Engineer: The target is a DUF4878 domain-containing protein from Flavobacteriales, and the binder is a 64-residue minibinder.
Target sequence: MKTRFITALFILFSLISFAQTKANAEDQSIRKSLVYFANTIKYKKIDQTVDCFYPKFFTVVNKEQFTQMLNMTYNNPFVKIDVLDMKFASVGKPELVDGENFSITSYYLKLKADVSSMNEEMKKSISEMLTKKYGKGSVEYLAKEGAYVINAPMKMVAVSKDKKNWKVVFADAEYKKQLEKVLPKKILDKL
Starting binder, the first reference: LKELVKRVKRTLKKFEKLDKKMKKVAGDENASSFNPMFSLAIPIIRIYYKVLKKELKKLEKAQQ

The predicted pose of the binder on its target:
């Protein structure tokens, strides 16, 4: 076997390994920020949750009002909402736009809504609404607990200038119009 | 009956205050809360409010 052939194989292997290592580091960096964010939501750490958001989002939504809305979600007298899980399905390759890197991320969100205090008419209307909104396969009623569990596909965008610290924004279709002032059109068009 | 009506009215007033805050933050009824947890909670709370409002009207008629 010729020395040049063996040398070329080692160079090719090294280039493949370096590219894979760099791609893995970027993926790990995004996933680390997403896991931290998911934990702030799961454990209802409202101030820490708000700090995870892409700052440009707060040019469209007042930060104090958003904080109050998170508090009202967790501390309202009508329905108890719990985040049971955020399972990340894909983490998109970052795309550089105007000095910021954007990663479109898909995940499954598992939510529980405790409606045990509600009457049967309310529960029937809620079941119909949830099925229409999320699809029958994404909705389960836990009769023992008097609760609905939603397990639905969702999207978010992770944003970073340095690819090390990633900030997030929820990017599901129902938010897309309002995100026109927050996310570049190039990114919005891929959601 | 009078106590029940009073409790239902207080509950409806709490909802109306919450709904006003939600509309102010969202800028419109369709913008939602920009988060999937509140996107789940809002329609449930609005169903609860709608049904409870119907019950209040029935209770008020019975109180007459």
């Amino acid at each position: 076997m010729k020395t040049r052939f063996i040398t070329a194989l080692f160079i090719l292997f090294s280039l493949i390994s370096f590219a894979q290592t760099k791609a893995n580091a970027e993926d790990q960096s995004i996933r680390k920020s997403l896991v931290y964010f998911a934990n702030t939501i799961k454990y209802k750490k409202i101030d820490q949750t708000v700090d995870c958001f892409y700052p440009k989002f707060f040019t469209v939504v007042n930060k104090e009002q958003f904080t109050q809305m998170l508090n009202m979600t967790y501390n309202n007298p009508f329905v108890k909402i719990d985040v049971l899980d955020m399972k990340f399905a894909s983490v998109g390759k970052p795309e550089l736009v105007d000095g910021e890197n954007f990663s479109i991320t898909s995940y499954y969100l598992k939510l529980k809504a405790d409606v045990s205090s509600m009457n049967e008419e309310m529960k029937k209307s809620i079941s119909e609404m949830l099925t229409k909104k999320y699809g029958k396969g994404s909705v389960e009623y836990l009769a023992k607990e008097g609760a609905y569990v939603i397990n639905a596909p969702m999207k978010m965008v992770a944003v970073s200038k340095d690819k090390k610290n990633w900030k997030v924004v929820f990017a599901d279709a129902e938010y897309k119009k309002q995100l026109e002032k927050v996310l570049p059109k190039k990114i919005l068009d891929k959601l | 009956l009078k106590e029940l009506v009073k409790r239902v009215k207080r509950t409806l007033k709490k909802f109306e205050k919450l709904d006003k805050k939600m509309k102010k933050v969202a800028g419109d009824e369709n913008a939602s809360s920009f988060n999937p947890m509140f996107s789940l909670a809002i329609p449930i709370i609005r169903i609860y409010y709608k049904v409870l409002k119907k019950e209040l009207k029935k209770l008020e008629k019975a109180q007459q």
The structures and binding effects discussed here are all computed estimates, and only experiments could confirm them.
Trial 1 makes two mutations in the binder's second helix, S39A + Y48H. Hypothetically, would they make this binder worse at binding the target or better?

Analyst: Worse, by the prediction, so the reference stays as it is. In the reference, the binder's S39 hydrogen-bonds to E174 and Y175 of the target. Alanine has no polar group to replace that, and A39 only comes near K133 and Y134. H48 keeps all three of Y48's neighbours: F78, M118 and M122. The lost hydrogen bonds may therefore matter more than the ring swap, but the two mutations came together and neither can be blamed alone. The backbone hydrogen bond from the binder's N35 to Y175 also disappears.

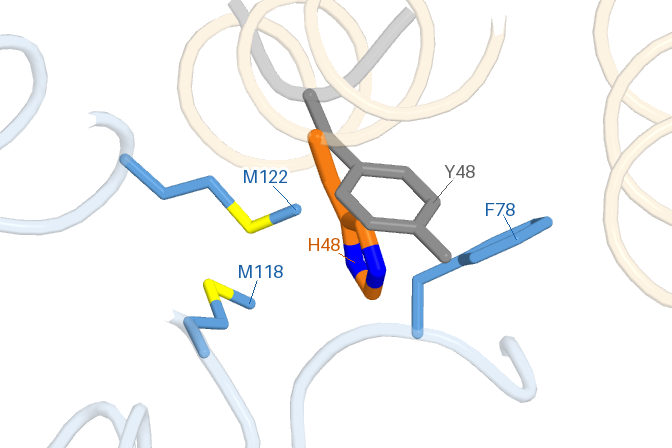
Y48H beside the target's F78, M118 and M122, with the old side chain in gray, the new one in orange and the target's residues in blue. Each close-up shows one of several predicted models, with close polar atoms joined by dashes; the text goes by what most predictions agree on, which may be fewer bonds.

Engineer: Trial 2 returns to that same reference and changes position 48 alone, to a small aliphatic residue. Gain, loss or no change from Y48V?

Analyst: Loss, and a large one in the prediction. The reference is kept. Y48 lies against F78, M118 and M122, whereas V48 meets V79 and I126 instead. Valine is smaller and has no aromatic ring, so it probably can't fill the tyrosine's place. The whole binder also shifts on the target, though: L18 and F15 in the first helix leave F78, F15 moves to M69 and M72, and K21 loses M72. The contacts can't separate the effect of the side chain from that of the shift.

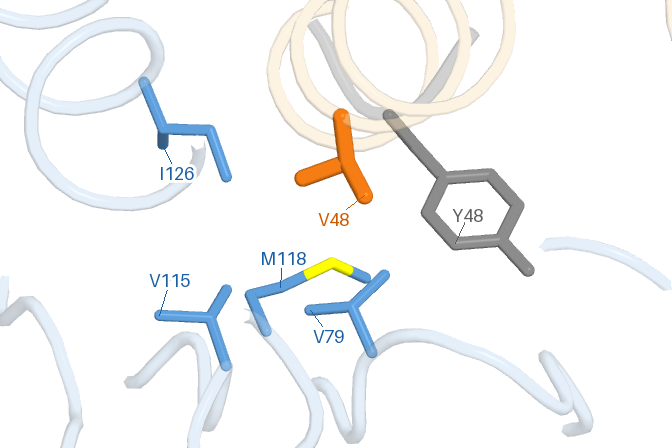
Y48V, with the old binder laid onto the new pose, near the target's V79, V115, M118 and I126.

Engineer: Trial 3 moves to the loop between the binder's helices, still on the starting design. After F34H, does the binder bind the target more or less avidly?

Analyst: Apparently neither; predicted binding looks about the same, and the reference doesn't change. F34 sits among F57, V61, F66 and Q178 of the target. H34 keeps V61 and F66 but gives up F57 and Q178. Histidine is still aromatic, though smaller and more polar, which may be why the swap is tolerated. Fewer contacts here don't translate into a weaker prediction.

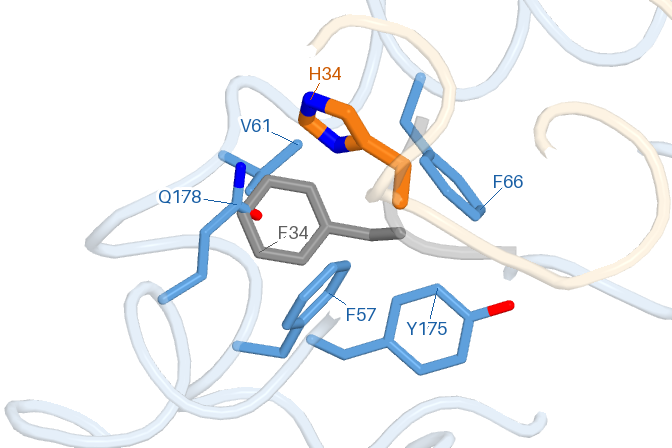
F34H near the target's F57, V61, F66, Y175 and Q178.

Engineer: Trial 4 takes the next loop residue and replaces a polar side chain with a large aromatic one. Would N35F likely compromise the hold of the binder on the target?

Analyst: Unlikely; the hold would probably tighten, and N35F is carried forward in the new reference. N35 touches F170, and its backbone hydrogen-bonds to Y175. F35 gives up that hydrogen bond but keeps F170 and adds I41, F66 and L70. Those neighbours are all hydrophobic, so a large greasy ring likely suits them better than a polar amide. The first helix adjusts too: V8 now reaches F78 and K14 reaches M72, while F15 trades F78 for M69 and L18 loses both M72 and F78.

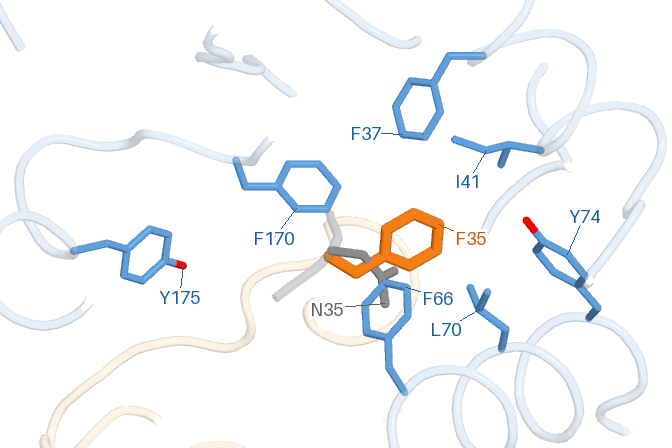
N35F near the target's F37, I41, F66, L70, Y74, F170 and Y175.

Engineer: With F35 in the reference, trial 5 returns to its neighbour. Tell me whether F34L affects how the binder binds the target.

Analyst: It seems to: predicted binding weakens, and the reference stays with F34. In this reference F34 packs against F57, V61, F170 and Y175. L34 keeps F57 and Y175 and picks up Q178, but loses V61 and F170. Leucine is smaller and lacks the ring, so it may fill this largely aromatic pocket less well. New contacts nearby, including a backbone hydrogen bond from the binder's N30 to Q178, don't make up for it in the prediction.

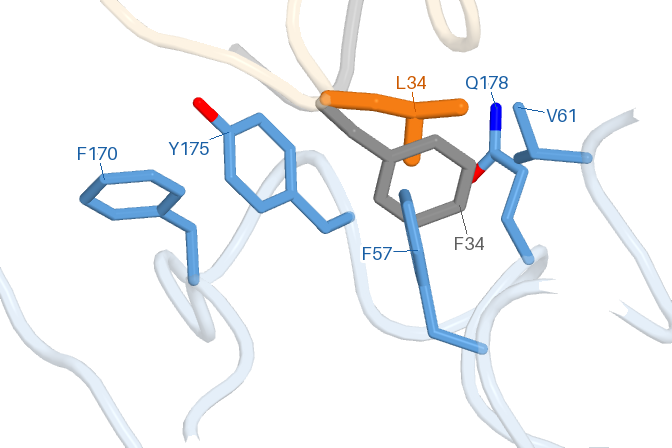
F34L near the target's F57, V61, F170, Y175 and Q178.

Engineer: Trial 6 pairs a loop mutation with another at position 48: S33P + Y48A. Hypothetically, would the pair make this binder worse at binding the target or better?

Analyst: Neither better nor worse, as predicted; the reference is unchanged. The backbone of S33 hydrogen-bonds to Y175, and P33 loses that bond. A48 keeps M122 but no longer reaches F78 or M118. On paper that is a clear loss of contact, and the small gains elsewhere, F15 to T73 and M37 to L111, don't obviously explain the even result. Since the mutations came together, one could be masking the other.

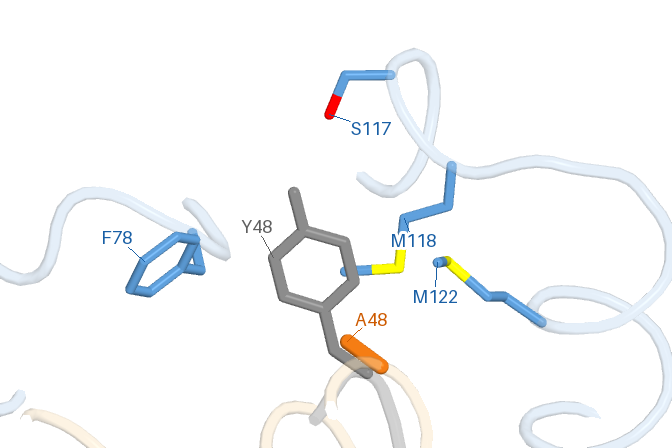
Y48A near the target's F78, S117, M118 and M122.

Engineer: Trial 7 puts an acidic residue into each helix, L18E in the first and P43E in the second. Gain, loss or no change from L18E + P43E?

Analyst: Gain, in the prediction, and both mutations join N35F in the reference. L18 packs on Q65, Q68 and M69; E18 sits by Q68, M69 and M72. At the other site, E43 rests on M129 just as P43 did. A charged side chain may suit the polar glutamine beside position 18, but the direct contacts change little and no variant separates the two mutations. Elsewhere F15 gains T73 and N76, while M22 loses M69 and F35 loses F66.

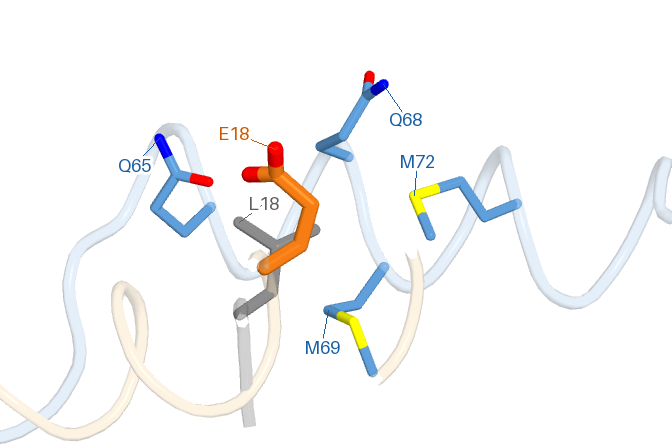
L18E near the target's Q65, Q68, M69 and M72.

Engineer: Trial 8 works on that updated reference, in the loop: D28P + A31H. After these, does the binder bind the target more or less avidly?

Analyst: Apparently neither; predicted binding looks about the same, and the reference holds. D28 has no lasting contact with the target, and P28 merely comes near Q178. A31 does touch Q178, but H31 doesn't. The backbone hydrogen bond from the binder's S32 to Q178 goes as well, along with E18's contact with Q68 and F34's with L179. This stretch of loop probably contributes little to the predicted hold.

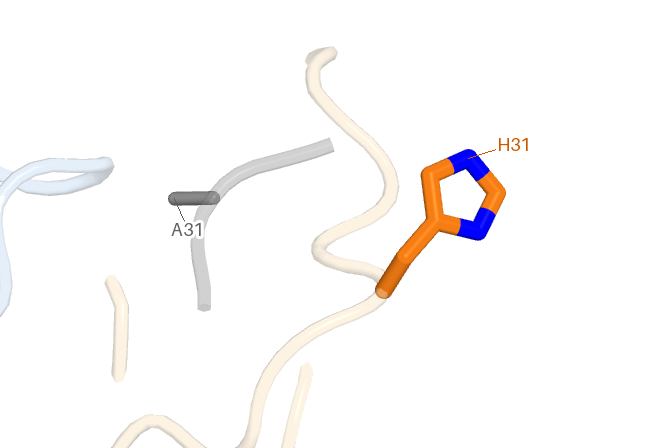
A31H, with the old binder laid onto the new pose and no target residue close enough to be drawn.

Engineer: Trial 9 tries leucine at 34 again, now with a second loop mutation: N30D + F34L. Would that likely compromise the hold of the binder on the target?

Analyst: Unlikely; the hold probably stays about the same, and the reference isn't replaced. Neither N30 nor D30 has a lasting contact. L34 keeps F57, V61, Y175, Q178 and the backbone hydrogen bond to Y175, losing F170 and L179. Here leucine retains V61, which it lost in trial 5, and that may help explain the milder result. The reference has also changed since then, and N30D came along, so the cause stays open.

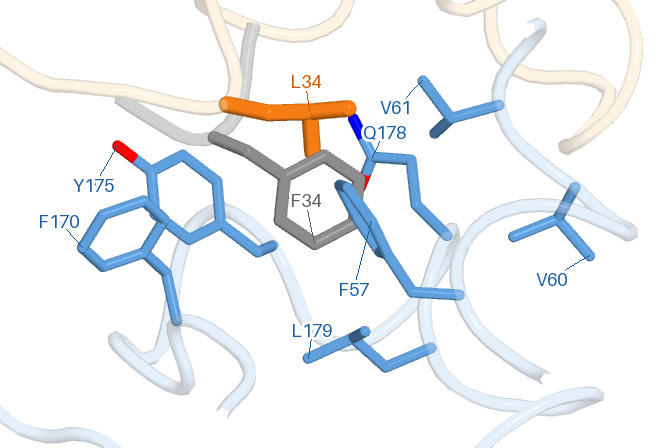
F34L near the target's F57, V60, V61, F170, Y175, Q178 and L179.

Engineer: Trial 10 tests one half of trial 8 by itself. Tell me whether A31H affects how the binder binds the target.

Analyst: It doesn't appear to; the prediction is about level and the reference stays. A31 touches Q178, H31 has no lasting contact, and S32 again loses its backbone hydrogen bond to Q178. With A31H now isolated, those contacts with Q178 look dispensable in the prediction.

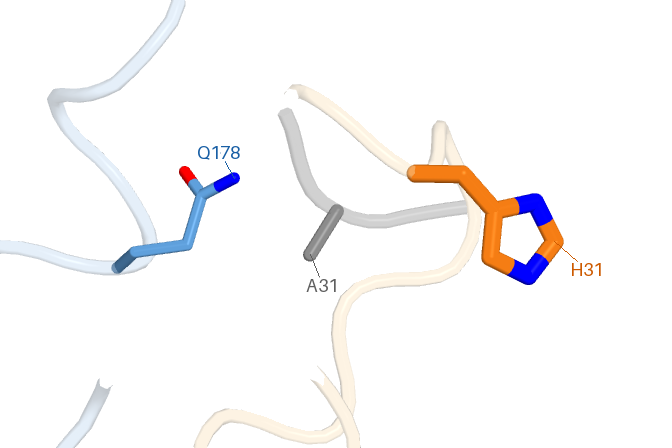
A31H near the target's Q178.

Engineer: Trial 11 goes to the second helix and swaps the acid at 43 for a large aromatic residue. Hypothetically, would E43Y make this binder worse at binding the target or better?

Analyst: Worse, and by a wide margin in the prediction, so E43 remains in the reference. Y43 keeps M129 and adds K133, so its own contacts grow. The binder shifts on the target, however: R7 and V8 leave F78 and K14 leaves M72, while F15 picks up F78. Tyrosine's bulk may be hard to fit here without moving the rest.

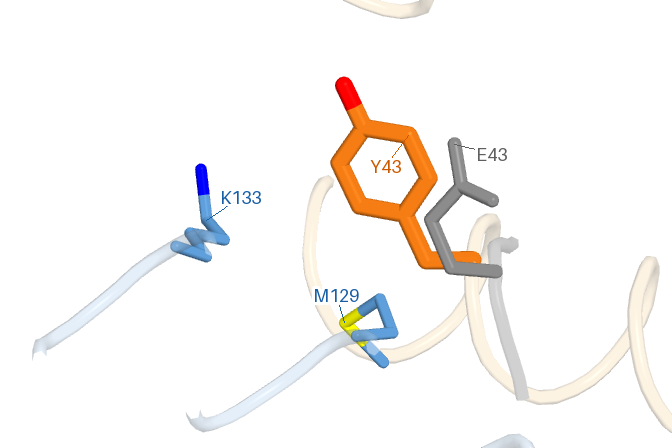
E43Y near the target's M129 and K133.

Engineer: Trial 12 changes 43 again, together with a first-helix residue: K21Y + E43S. Gain, loss or no change?

Analyst: Loss, again a large one as predicted; the reference is kept. K21 packs on Q65. Y21 keeps Q65, packs on N62 and hydrogen-bonds to N62's backbone, but the backbone hydrogen bond between M22 and N62 is lost. S32 also loses Y175 and Q178. S43 still touches M129. The new tyrosine may be disturbing M22's place at N62, though the pair can't be split.

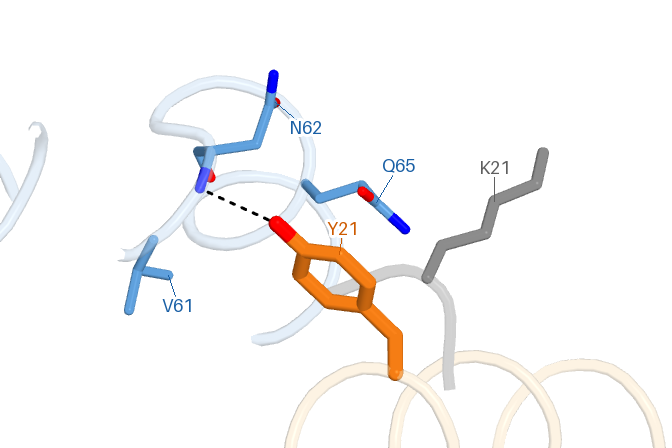
K21Y near the target's V61, N62 and Q65.

Engineer: Trial 13 repeats S33P + Y48A, now on the reference carrying E18, F35 and E43. After these, does the binder bind the target more or less avidly?

Analyst: Apparently neither; predicted binding is about the same, as in trial 6, and the reference stands. A48 again keeps only M122 of Y48's three neighbours. This time P33 gains a backbone hydrogen bond to Y175, where S33 had no lasting contact. That could offset the smaller side chain at 48, but trial 6 came out even without it.

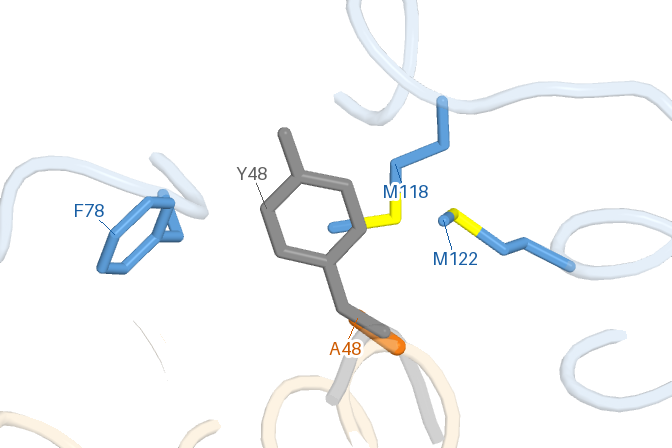
Y48A near the target's F78, M118 and M122.

Engineer: Trial 14 exchanges side-chain types at two second-helix positions, F38L + L52F. Would that likely compromise the hold of the binder on the target?

Analyst: Yes, likely compromising it, by the prediction, so the reference keeps F38 and L52. F38 packs on F66, M69 and L70; L38 holds only M69. F52 touches M122, just as L52 did. Leucine's smaller side chain probably covers less of that greasy patch, though the pair was never separated. F34 also loses its backbone hydrogen bond to Y175.

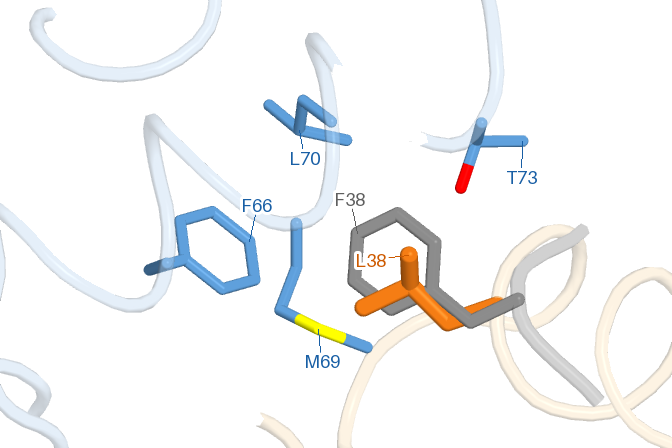
F38L near the target's F66, M69, L70 and T73.

Engineer: Trial 15 is a single mutation at 43. Tell me whether E43H affects how the binder binds the target.

Analyst: It doesn't appear to; predicted binding is about the same, and the reference is unchanged. H43 rests on M129, as E43 does. A negative charge is therefore probably not essential here, and a ring smaller than tyrosine's seems acceptable.

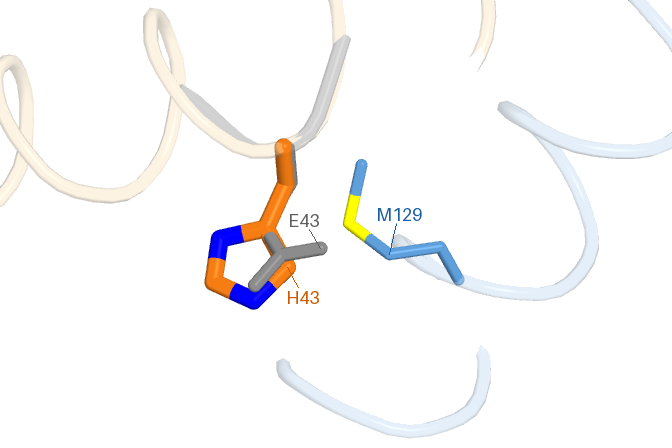
E43H near the target's M129.

Engineer: Which design comes out on top?

Analyst: The starting binder with N35F, L18E and P43E, predicted to bind far better than the start.
Final binder: LKELVKRVKRTLKKFEKEDKKMKKVAGDENASSFFPMFSLAIEIIRIYYKVLKKELKKLEKAQQ

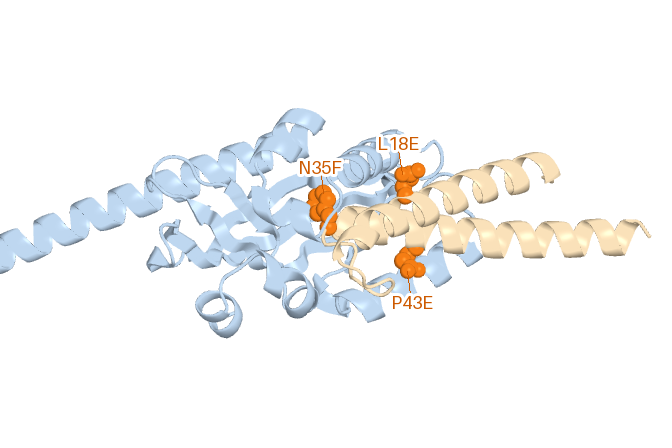
The whole final complex, with the target in pale blue, the binder in pale orange and the side chains that differ from the start as orange spheres.

Engineer: What does this target want from a binder?

Analyst: The predictions favor a greasy core. Position 35 wants a large aromatic against I41, L70 and F170; N35F is the clearest single lesson. F38 is best kept against F66, M69 and L70, though its leucine swap came paired. At 34, phenylalanine is the safe choice: histidine was level in the starting design, and leucine was worse once and level once. L40, I44 and I47 also pack on hydrophobic target residues, but were never varied.

At 48, keep tyrosine and avoid valine. Alanine came out level twice, always with S33P, so size alone doesn't settle what this position needs. S39 is worth keeping polar, with the doubt that its only test was paired.

Around the edges, glutamate at 18 and 43 is favored as a pair. Position 43 accepts histidine but not bulky tyrosine. K21Y with E43S is a combination to avoid, and position 31 seems free to vary.